# Mutating a minibinder against a Strongyloidea AH domain-containing protein

The target was an AH domain-containing protein from Strongyloidea, possibly a single domain of it.

Target sequence: MCENELGRYMKNQGKADKREETGRMMIALGRALLFSSHQRAAVRGPLLRFYQELQVFNDRAIFDCSQTVEAVERARLEYRGSLLWMKKTSEELDPDTDRQLEKFREAQSAVRINKDKLDKLKVDTLQKVVFTR

Starting binder sequence: SRRLFEFLIEDLDFVPDVFFDDIEEDDEASEALEAYIEKLEELEDSDDDIDEEEEEEAFDAWQHFQEKLFDYLLEDV

Computed backbone of the complex, before any changes:
């Protein structure tokens, strides 16, 4: 019946879940739903609500971690680009030319901004990884 | 030139402010920074006119430090 189909769906969803720990929990919940029709009838509502809440939390956590990793990679590339720009301006610097001193200072400012951005995103990513374990 | 001296002094503040932890991890960059600081201290201790030769030496030390710093930072990123 519908209860057995829901149990199979929850087991299959757990097997497809990228995070192994959450997948094992979904499989366990699916088995509980299949185990006894008497006990299932008494606890079906609370287990379904609990499963749905776990699934929403898990999907948001996985999406948030993926978005944060992508942001870190973009920030890392920007930081590296600003470092290369700072390096180039330092190699071309003629201290008698105000324009070249100004270009070097502009590159330093870009490096400072990008390093602060990257460092903040690294901390955010580590916190999400530790929290979702 | 006074402009060059002021530039070198300002750069001494930027590097530790932004890269302090990174510099301590690399021996060559740390040694180059120490040599650069010594040249700046020699310039600052001149109460008379700044010697152009000493200023050039400080700028060369700065360039050498920049080279070592970038070698390390770009390898690590």
């Amino acid at each position: 019946m519908c209860e057995n189909e829901l149990g199979r769906y929850m087991k299959n969803q757990g097997k497809a879940d990228k995070r192994e720990e959450t997948g094992r929990m979904m499989i366990a919940l699916g088995r509980a739903l299949l185990f006894s029709s008497h006990q299932r009838a008494a606890v079906r509502g609370p287990l379904l609500r609990f499963y749905q809440e776990l699934q929403v939390f898990n999907d948001r956590a996985i999406f948030d971690c993926s978005q944060t990793v992508e942001a870190v990679e973009r920030a890392r590339l920007e930081y590296r680009g600003s470092l290369l720009w700072m390096k180039k301006t330092s190699e071309e610097l003629d201290p008698d030319t105000d324009r070249q001193l100004e270009k070097f200072r502009e590159a330093q400012s870009a490096v400072r901004i990008n390093k602060d951005k990257l460092d903040k995103l690294k901390v955010d990513t580590l916190q999400k990884v530790v929290f979702t374990r | 030139s006074r402009r060059l001296f002021e530039f070198l002094i300002e750069d001494l503040d930027f590097v530790p402010d932004v890269f302090f932890d990174d510099i301590e991890e690399d021996d060559e960059a740390s040694e180059a920074l120490e040599a650069y600081i010594e040249k700046l201290e020699e310039l600052e201790d001149s109460d008379d006119d700044i010697d152009e030769e000493e200023e050039e030496e400080a700028f060369d030390a700065w360039q050498h430090f920049q080279e070592k710093l970038f070698d390390y930072l770009l390898e690590d990123v």

All structures and binding outcomes described here were predicted by computer, and none was measured.

## Round 1: Positions 17 and 70

The binder received D to S at position 17 and F to Y at position 70. D17 had formed a salt bridge with the target's R112, and F70, in helix 4, had rested on the target's L83, M86 and K87. With both in place, predicted binding was about the same, so the starting design remained the incumbent, the best so far. S17 only grazed R112, while Y70 left L83 and hydrogen-bonded to the M86 backbone. The loss and gain may have offset each other.

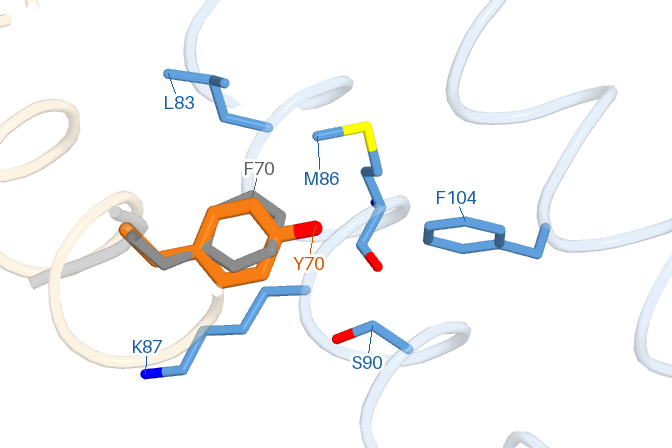
F to Y at binder position 70, with the old side chain gray, the new one orange, and target residues including L83, M86 and K87 blue. Only one of the repeated predictions is pictured each time, with dashes for its possible hydrogen bonds; only those that persist from model to model count as bonds in the text.

## Round 2: Positions 7 and 11

Helix 1 received F to D at position 7 and D to S at position 11. F7 had contacted the target's L93, L101, F104 and R105, while D11 had paired with R105 and hydrogen-bonded to Q108. The modelled interface was plausibly as stable as before, and the incumbent stayed. D7 made little contact, but S11 hydrogen-bonded to R105 and binder L4 reached the target's T97 and D98, perhaps compensating for the missing ring.

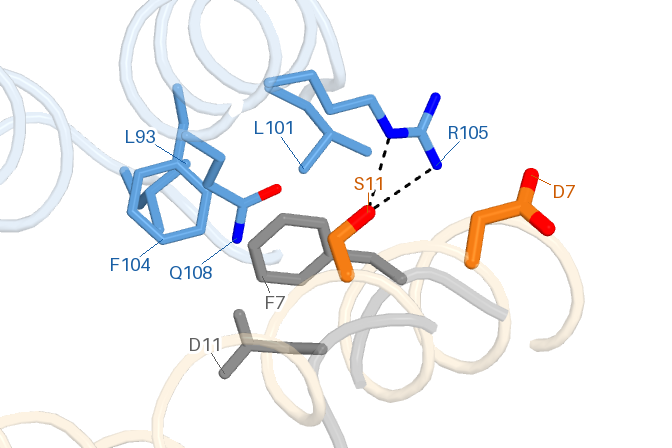
F to D at position 7 and D to S at position 11, near target L101, F104, R105 and Q108.

## Round 3: Positions 11 and 74

D to M at position 11 replaced the same aspartate, and L to V at position 74 shortened a leucine lying on the target's R80, L83 and L84. Applied to the incumbent, the pair was predicted to be binding-neutral and was not kept. M11 settled against target F104 and Q108, while V74 scarcely reached R80 and L83. New packing at one site may have balanced its loss at the other.

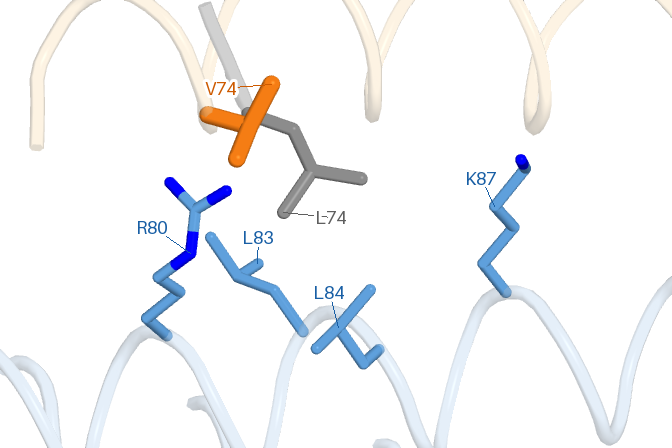
L to V at position 74, near target R80, L83 and L84.

## Round 4: Position 59

F to L at position 59 removed a ring that had touched the target's loop residues L93 and P95. Under this mutation, computed binding was essentially unaffected, and the incumbent stood. L59 retained only P95, suggesting that a smaller hydrophobic residue sufficed.

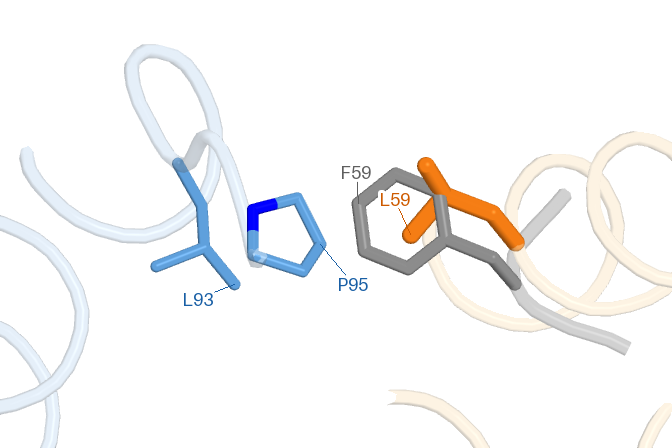
F to L at position 59, near target L93 and P95.

## Round 5: Position 70

F to L at position 70 replaced the ring lying across the target's L83, M86 and K87. What it produced was tighter predicted binding, and this design became the incumbent. L70 kept M86 and K87, and the neighboring binder residue D71 gained a salt bridge to K87, although binder D17 lost its bridge to R112. The smaller side chain may have let helix 4 sit more favorably beside the lysine.

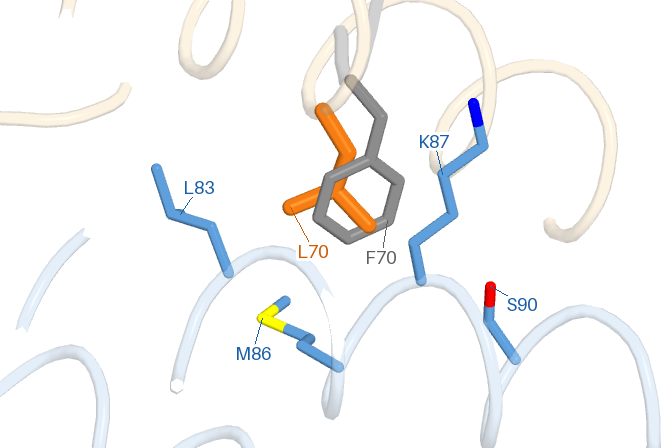
F to L at position 70, near target L83, M86 and K87.

## Round 6: Positions 70 and 73

L to W at position 70 came with L to I at position 73. The leucines had touched the target's M86 and K87, and its L83, respectively. With these in place, predicted binding was far weaker, and both were discarded. I73 still met L83, and W70 added L83 and a hydrogen bond to target S90. However, binder Q63 and Q66 lost their hold on S90, and the D71 salt bridge broke. The bulky indole may have displaced its neighbors, though the isoleucine could also have contributed.

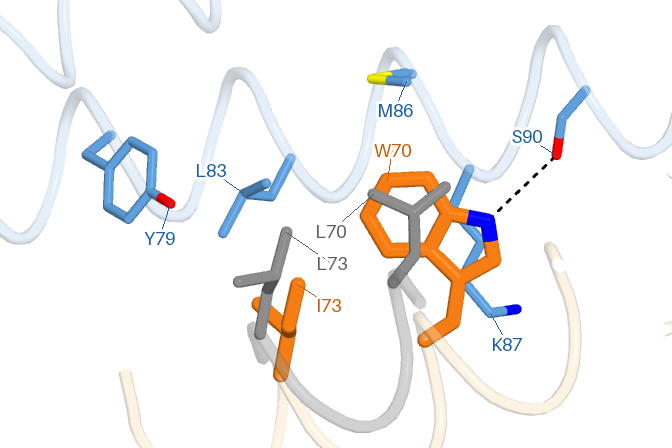
L to W at position 70 and L to I at position 73, near target L83, M86, K87 and S90.

## Round 7: Positions 73 and 74

L to I at position 73, beside the target's L83, was paired with L to W at position 74. L74 had covered target R80, L83 and L84, with its backbone hydrogen-bonded to R80. The modelled interface was plausibly much less stable, so the incumbent stayed. Both residues kept their packing partners, but position 74 lost its hydrogen bond and binder W62 left target S90. Tryptophan may have been too large, or isoleucine, whose branching near the backbone suits helices less well, may have hurt both this round and the previous one.

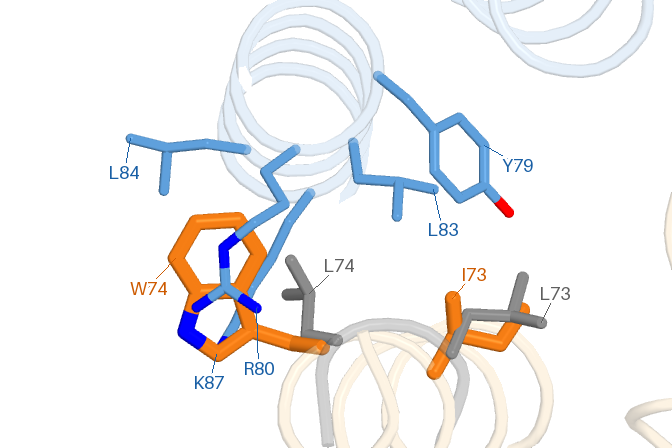
L to W at position 74 and L to I at position 73, near target R80, L83 and L84.

## Round 8: Position 70

L to A at position 70 trimmed the side chain touching the target's M86 and K87. Applied to the incumbent, it was computed to be binding-neutral, and leucine was retained. A70 touched only K87. This suggested that leucine's advantage over phenylalanine came more from shedding bulk than from its own packing.

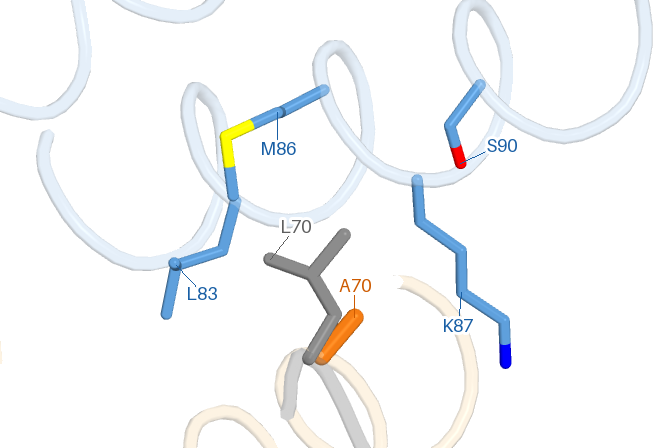
L to A at position 70, near target M86 and K87.

## Round 9: Positions 71 and 74

D to K at position 71 reversed the charge facing the target's K87, and L to K at position 74 replaced the leucine on target R80, L83 and L84. Under these mutations, predicted binding was far worse, and neither was kept. The binder could not be placed reliably, leaving its contacts unknown. Repulsion between the new lysines and the positively charged R80 and K87 was a plausible cause, as was lost hydrophobic packing.

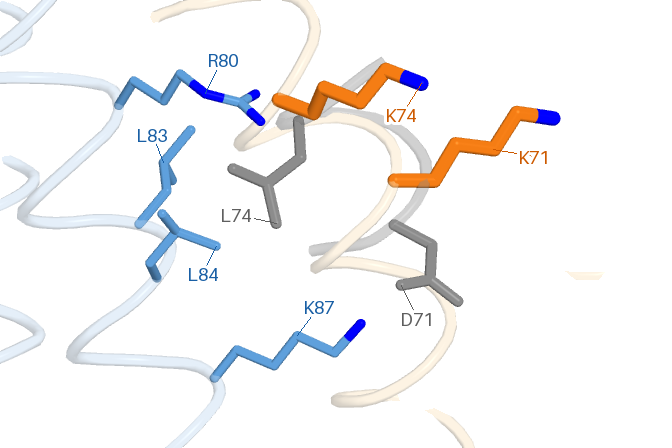
L to K at position 74 and D to K at position 71, laid onto the earlier design's pose near target R80, L84 and K87.

## Round 10: Positions 66 and 70

Q to L at position 66 accompanied L to W at position 70. Q66 had leaned on the target's S90, and L70 on its M86 and K87. What the pair produced was weaker predicted binding, leaving the incumbent unchanged. L66 made only glancing contacts. W70 again hydrogen-bonded to S90, while binder W62 and Q63 lost that residue and the D71 salt bridge broke. The recurrence pointed toward crowding by tryptophan, although it was never tested alone.

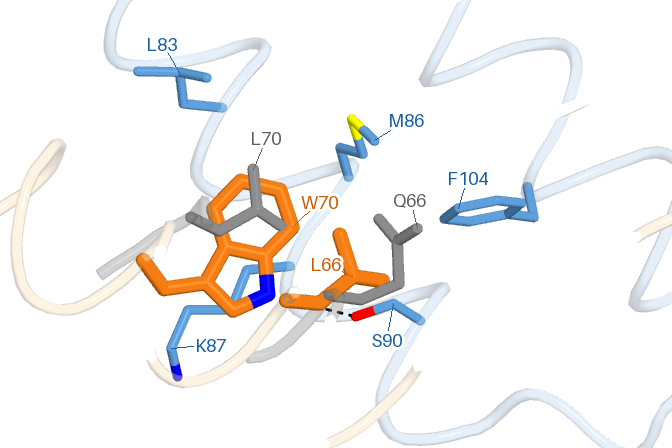
L to W at position 70 and Q to L at position 66, near target M86, K87 and S90.

## Round 11: Positions 14 and 77

The mutations were F to W at position 14, in helix 1, and V to S at position 77, the binder's C-terminus. F14 had touched the target's R112, and V77 its R76, Y79 and R80. With both in place, predicted binding was stronger, making this the new incumbent. W14 lay against target M86 and Q108, while S77 kept Y79 and R80 and added a hydrogen bond to R80. Either the broader ring or the new polar contact could have helped.

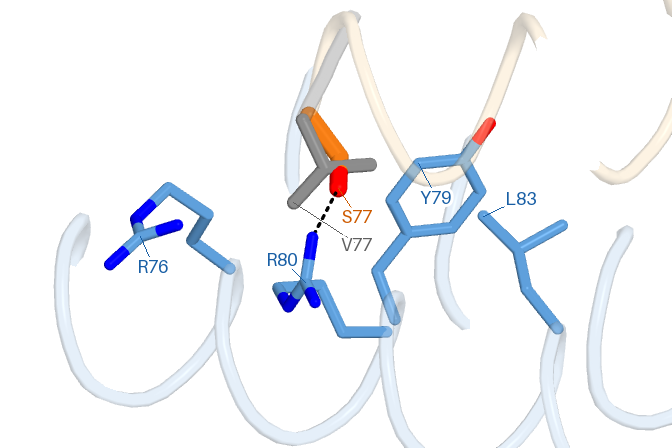
V to S at position 77, near target R76, Y79 and R80.

## Round 12: Position 77

S to Y at position 77 replaced the serine that touched the target's Y79 and hydrogen-bonded to R80. The modelled interface was plausibly far less stable, and serine stayed. Y77 lost both partners and merely brushed target R76. Tyrosine also carries a hydroxyl, but its large ring probably could not fit where serine and valine had.

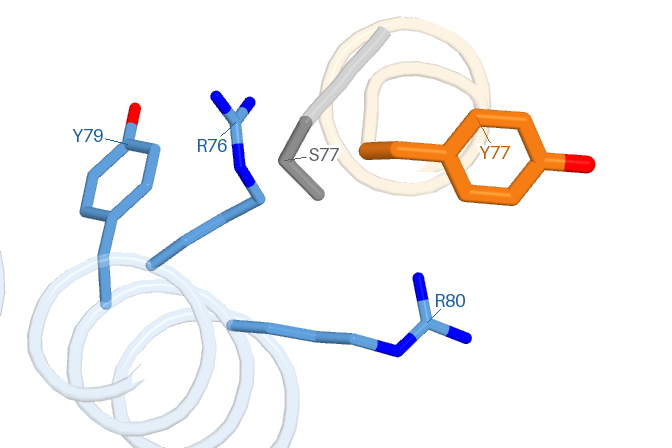
S to Y at position 77, near target R76, Y79 and R80.

## Round 13: Position 14

W to L at position 14 removed the indole from the target's M86 and Q108. Applied to the incumbent, it was predicted to be binding-neutral, so tryptophan remained. L14 contacted target R105 instead. A large ring therefore seemed optional, hinting that serine had supplied much of the gain in round 11.

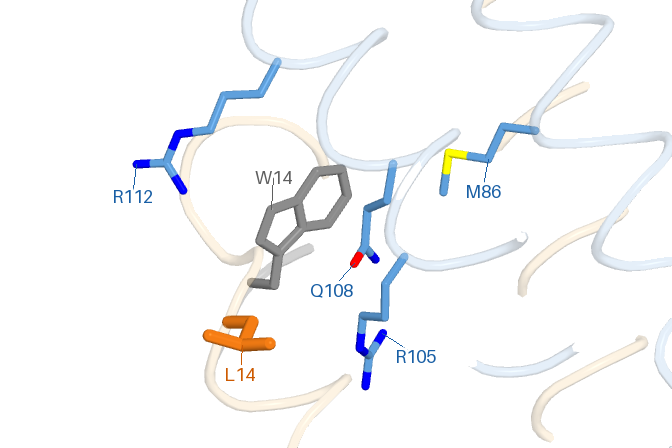
W to L at position 14, near target M86, R105 and Q108.

## Round 14: Position 63

Q to I at position 63 replaced a glutamine hydrogen-bonded to the backbone of the target's S90. Under this mutation, computed binding was worse, and it was dropped. I63 hardly touched S90, and binder W62 and Q66 also lost contact with it. Isoleucine's side chain cannot hydrogen-bond, so the change probably removed an anchor for this stretch of helix 4.

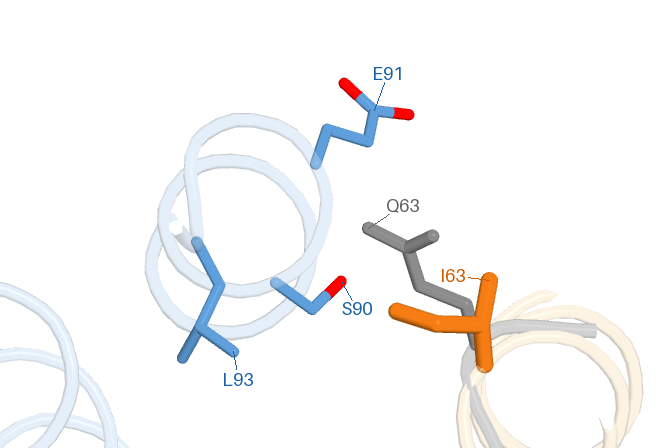
Q to I at position 63, near target S90 and E91.

## Round 15: Positions 62 and 63

W to F at position 62 came with Q to R at position 63. W62 had contacted the target's S90, L93 and F104, and Q63 the S90 backbone. What they produced was weaker predicted binding, and the incumbent stood. F62 kept L93 and F104, and R63 bonded to the backbone of target E91 instead. Neither held S90, nor did binder Q66, which again suggested that this serine mattered.

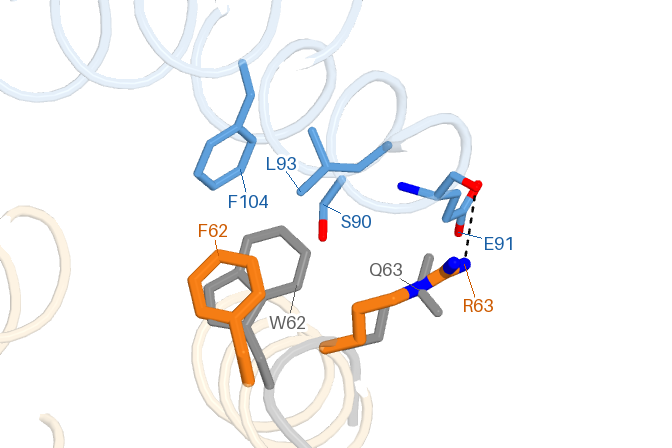
W to F at position 62 and Q to R at position 63, near target S90, E91, L93 and F104.

## Round 16: Position 4

L to Y at position 4 enlarged a helix 1 residue resting on the target's P95. With it in place, predicted binding was about the same, and leucine stayed. Y4 kept P95, reached target D96 and hydrogen-bonded to D94. The added contacts did not account for the flat result.

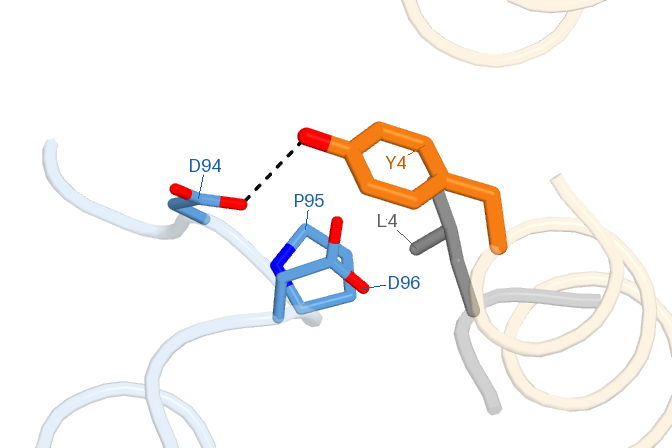
L to Y at position 4, near target D94, P95 and D96.

## Round 17: Positions 71 and 74

D to Q at position 71 removed the charge paired with the target's K87, and L to H at position 74 put a polar ring where leucine had met target R80, L83 and L84. The modelled interface was plausibly far less stable, and both were rejected. No dependable binding arrangement emerged. Since neither residue is normally charged, losing the salt bridge, the hydrophobic packing or both seemed sufficient, even without the repulsion suspected in round 9.

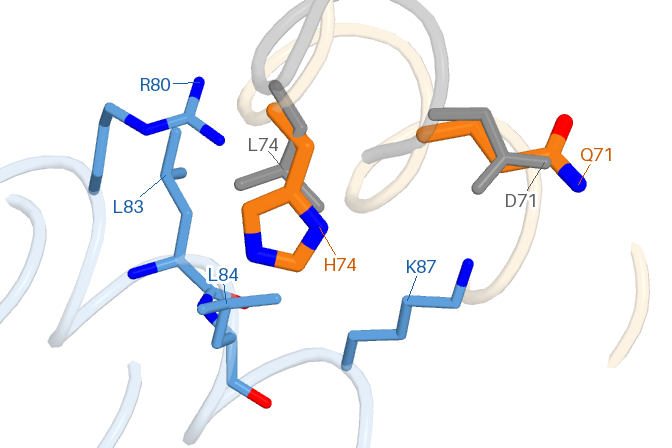
L to H at position 74 and D to Q at position 71, laid onto the earlier design's pose near target R80, L84 and K87.

## Round 18: Positions 11 and 31

D to S at position 11 was combined with E to D at position 31. D11 had engaged the target's R105 and Q108, whereas E31, in helix 3, had no consistent target contact. Applied to the incumbent, the pair was predicted to favor binding and was carried forward. S11 only skimmed target F104 and Q108, D31 still had no stable partner, and binder W14 gained a hydrogen bond to the Q108 backbone. Serine may have made room for that bond, but it had brought no gain alongside D7 in round 2, and neither mutation was tested alone.

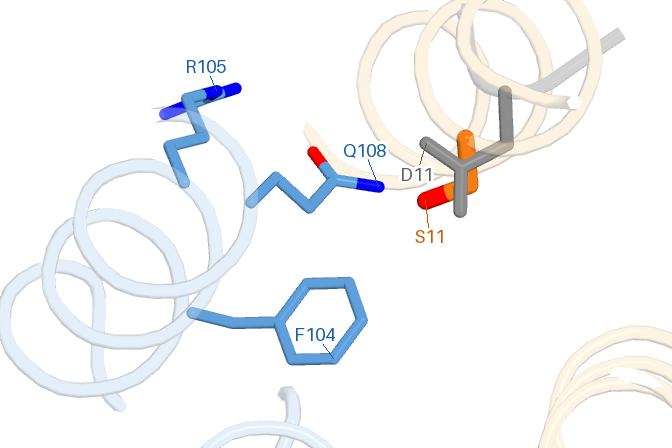
D to S at position 11, near target F104, R105 and Q108.

## Round 19: Positions 37 and 62

I to V at position 37 changed a helix 3 residue with no lasting target contact, and W to L at position 62 removed the indole from the target's S90 and F104. Under these mutations, predicted binding was worse, and the incumbent stayed. V37 likewise made no lasting contact, L62 touched only target L93, and binder Q66 lost S90. As in round 15, a smaller residue at 62 probably could not span the site, though V37 might have affected the binder's own packing.

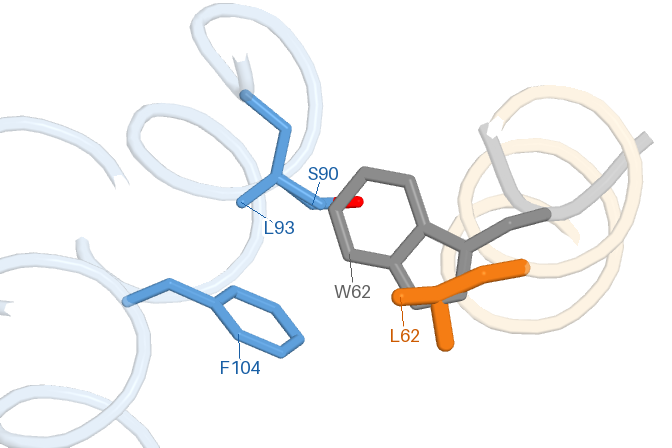
W to L at position 62, near target S90, L93 and F104.

## The final design and the target's preferences

The best design came from round 18 and was predicted to bind far better than the start, with a confidently modelled interface. It carried S11, W14, D31, L70 and S77.

Final binder sequence: SRRLFEFLIESLDWVPDVFFDDIEEDDEASDALEAYIEKLEELEDSDDDIDEEEEEEAFDAWQHFQEKLLDYLLEDS

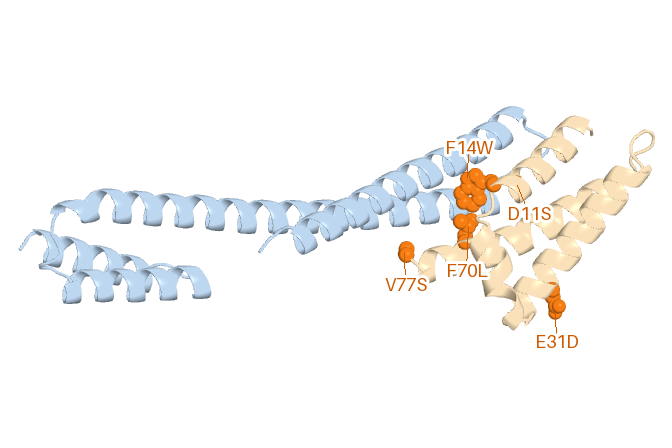
The final complex, with the target pale blue, the binder pale orange, and side chains differing from the start as orange spheres.

The predictions were most sensitive to helix 4 and the C-terminus. They favored tryptophan at binder position 62 and glutamine at 63 around the target's S90, and leucine or alanine at 70 beside K87. They also favored keeping aspartate at 71 to pair with K87, leucines at 73 and 74 over the target's L83 and L84, and a small hydrogen-bonding residue at 77 against Y79 and R80. Much of this evidence came from paired mutations.

Helix 1 contacted the target's P95, F104, R105 and Q108 but was more forgiving, accepting substitutions at binder positions 4, 7, 11 and 14. The predictions argued against bulky rings at 70, 74 or 77, against replacing both 71 and 74 with positive or neutral polar residues, and against changes that loosened the binder's hold on the target's S90.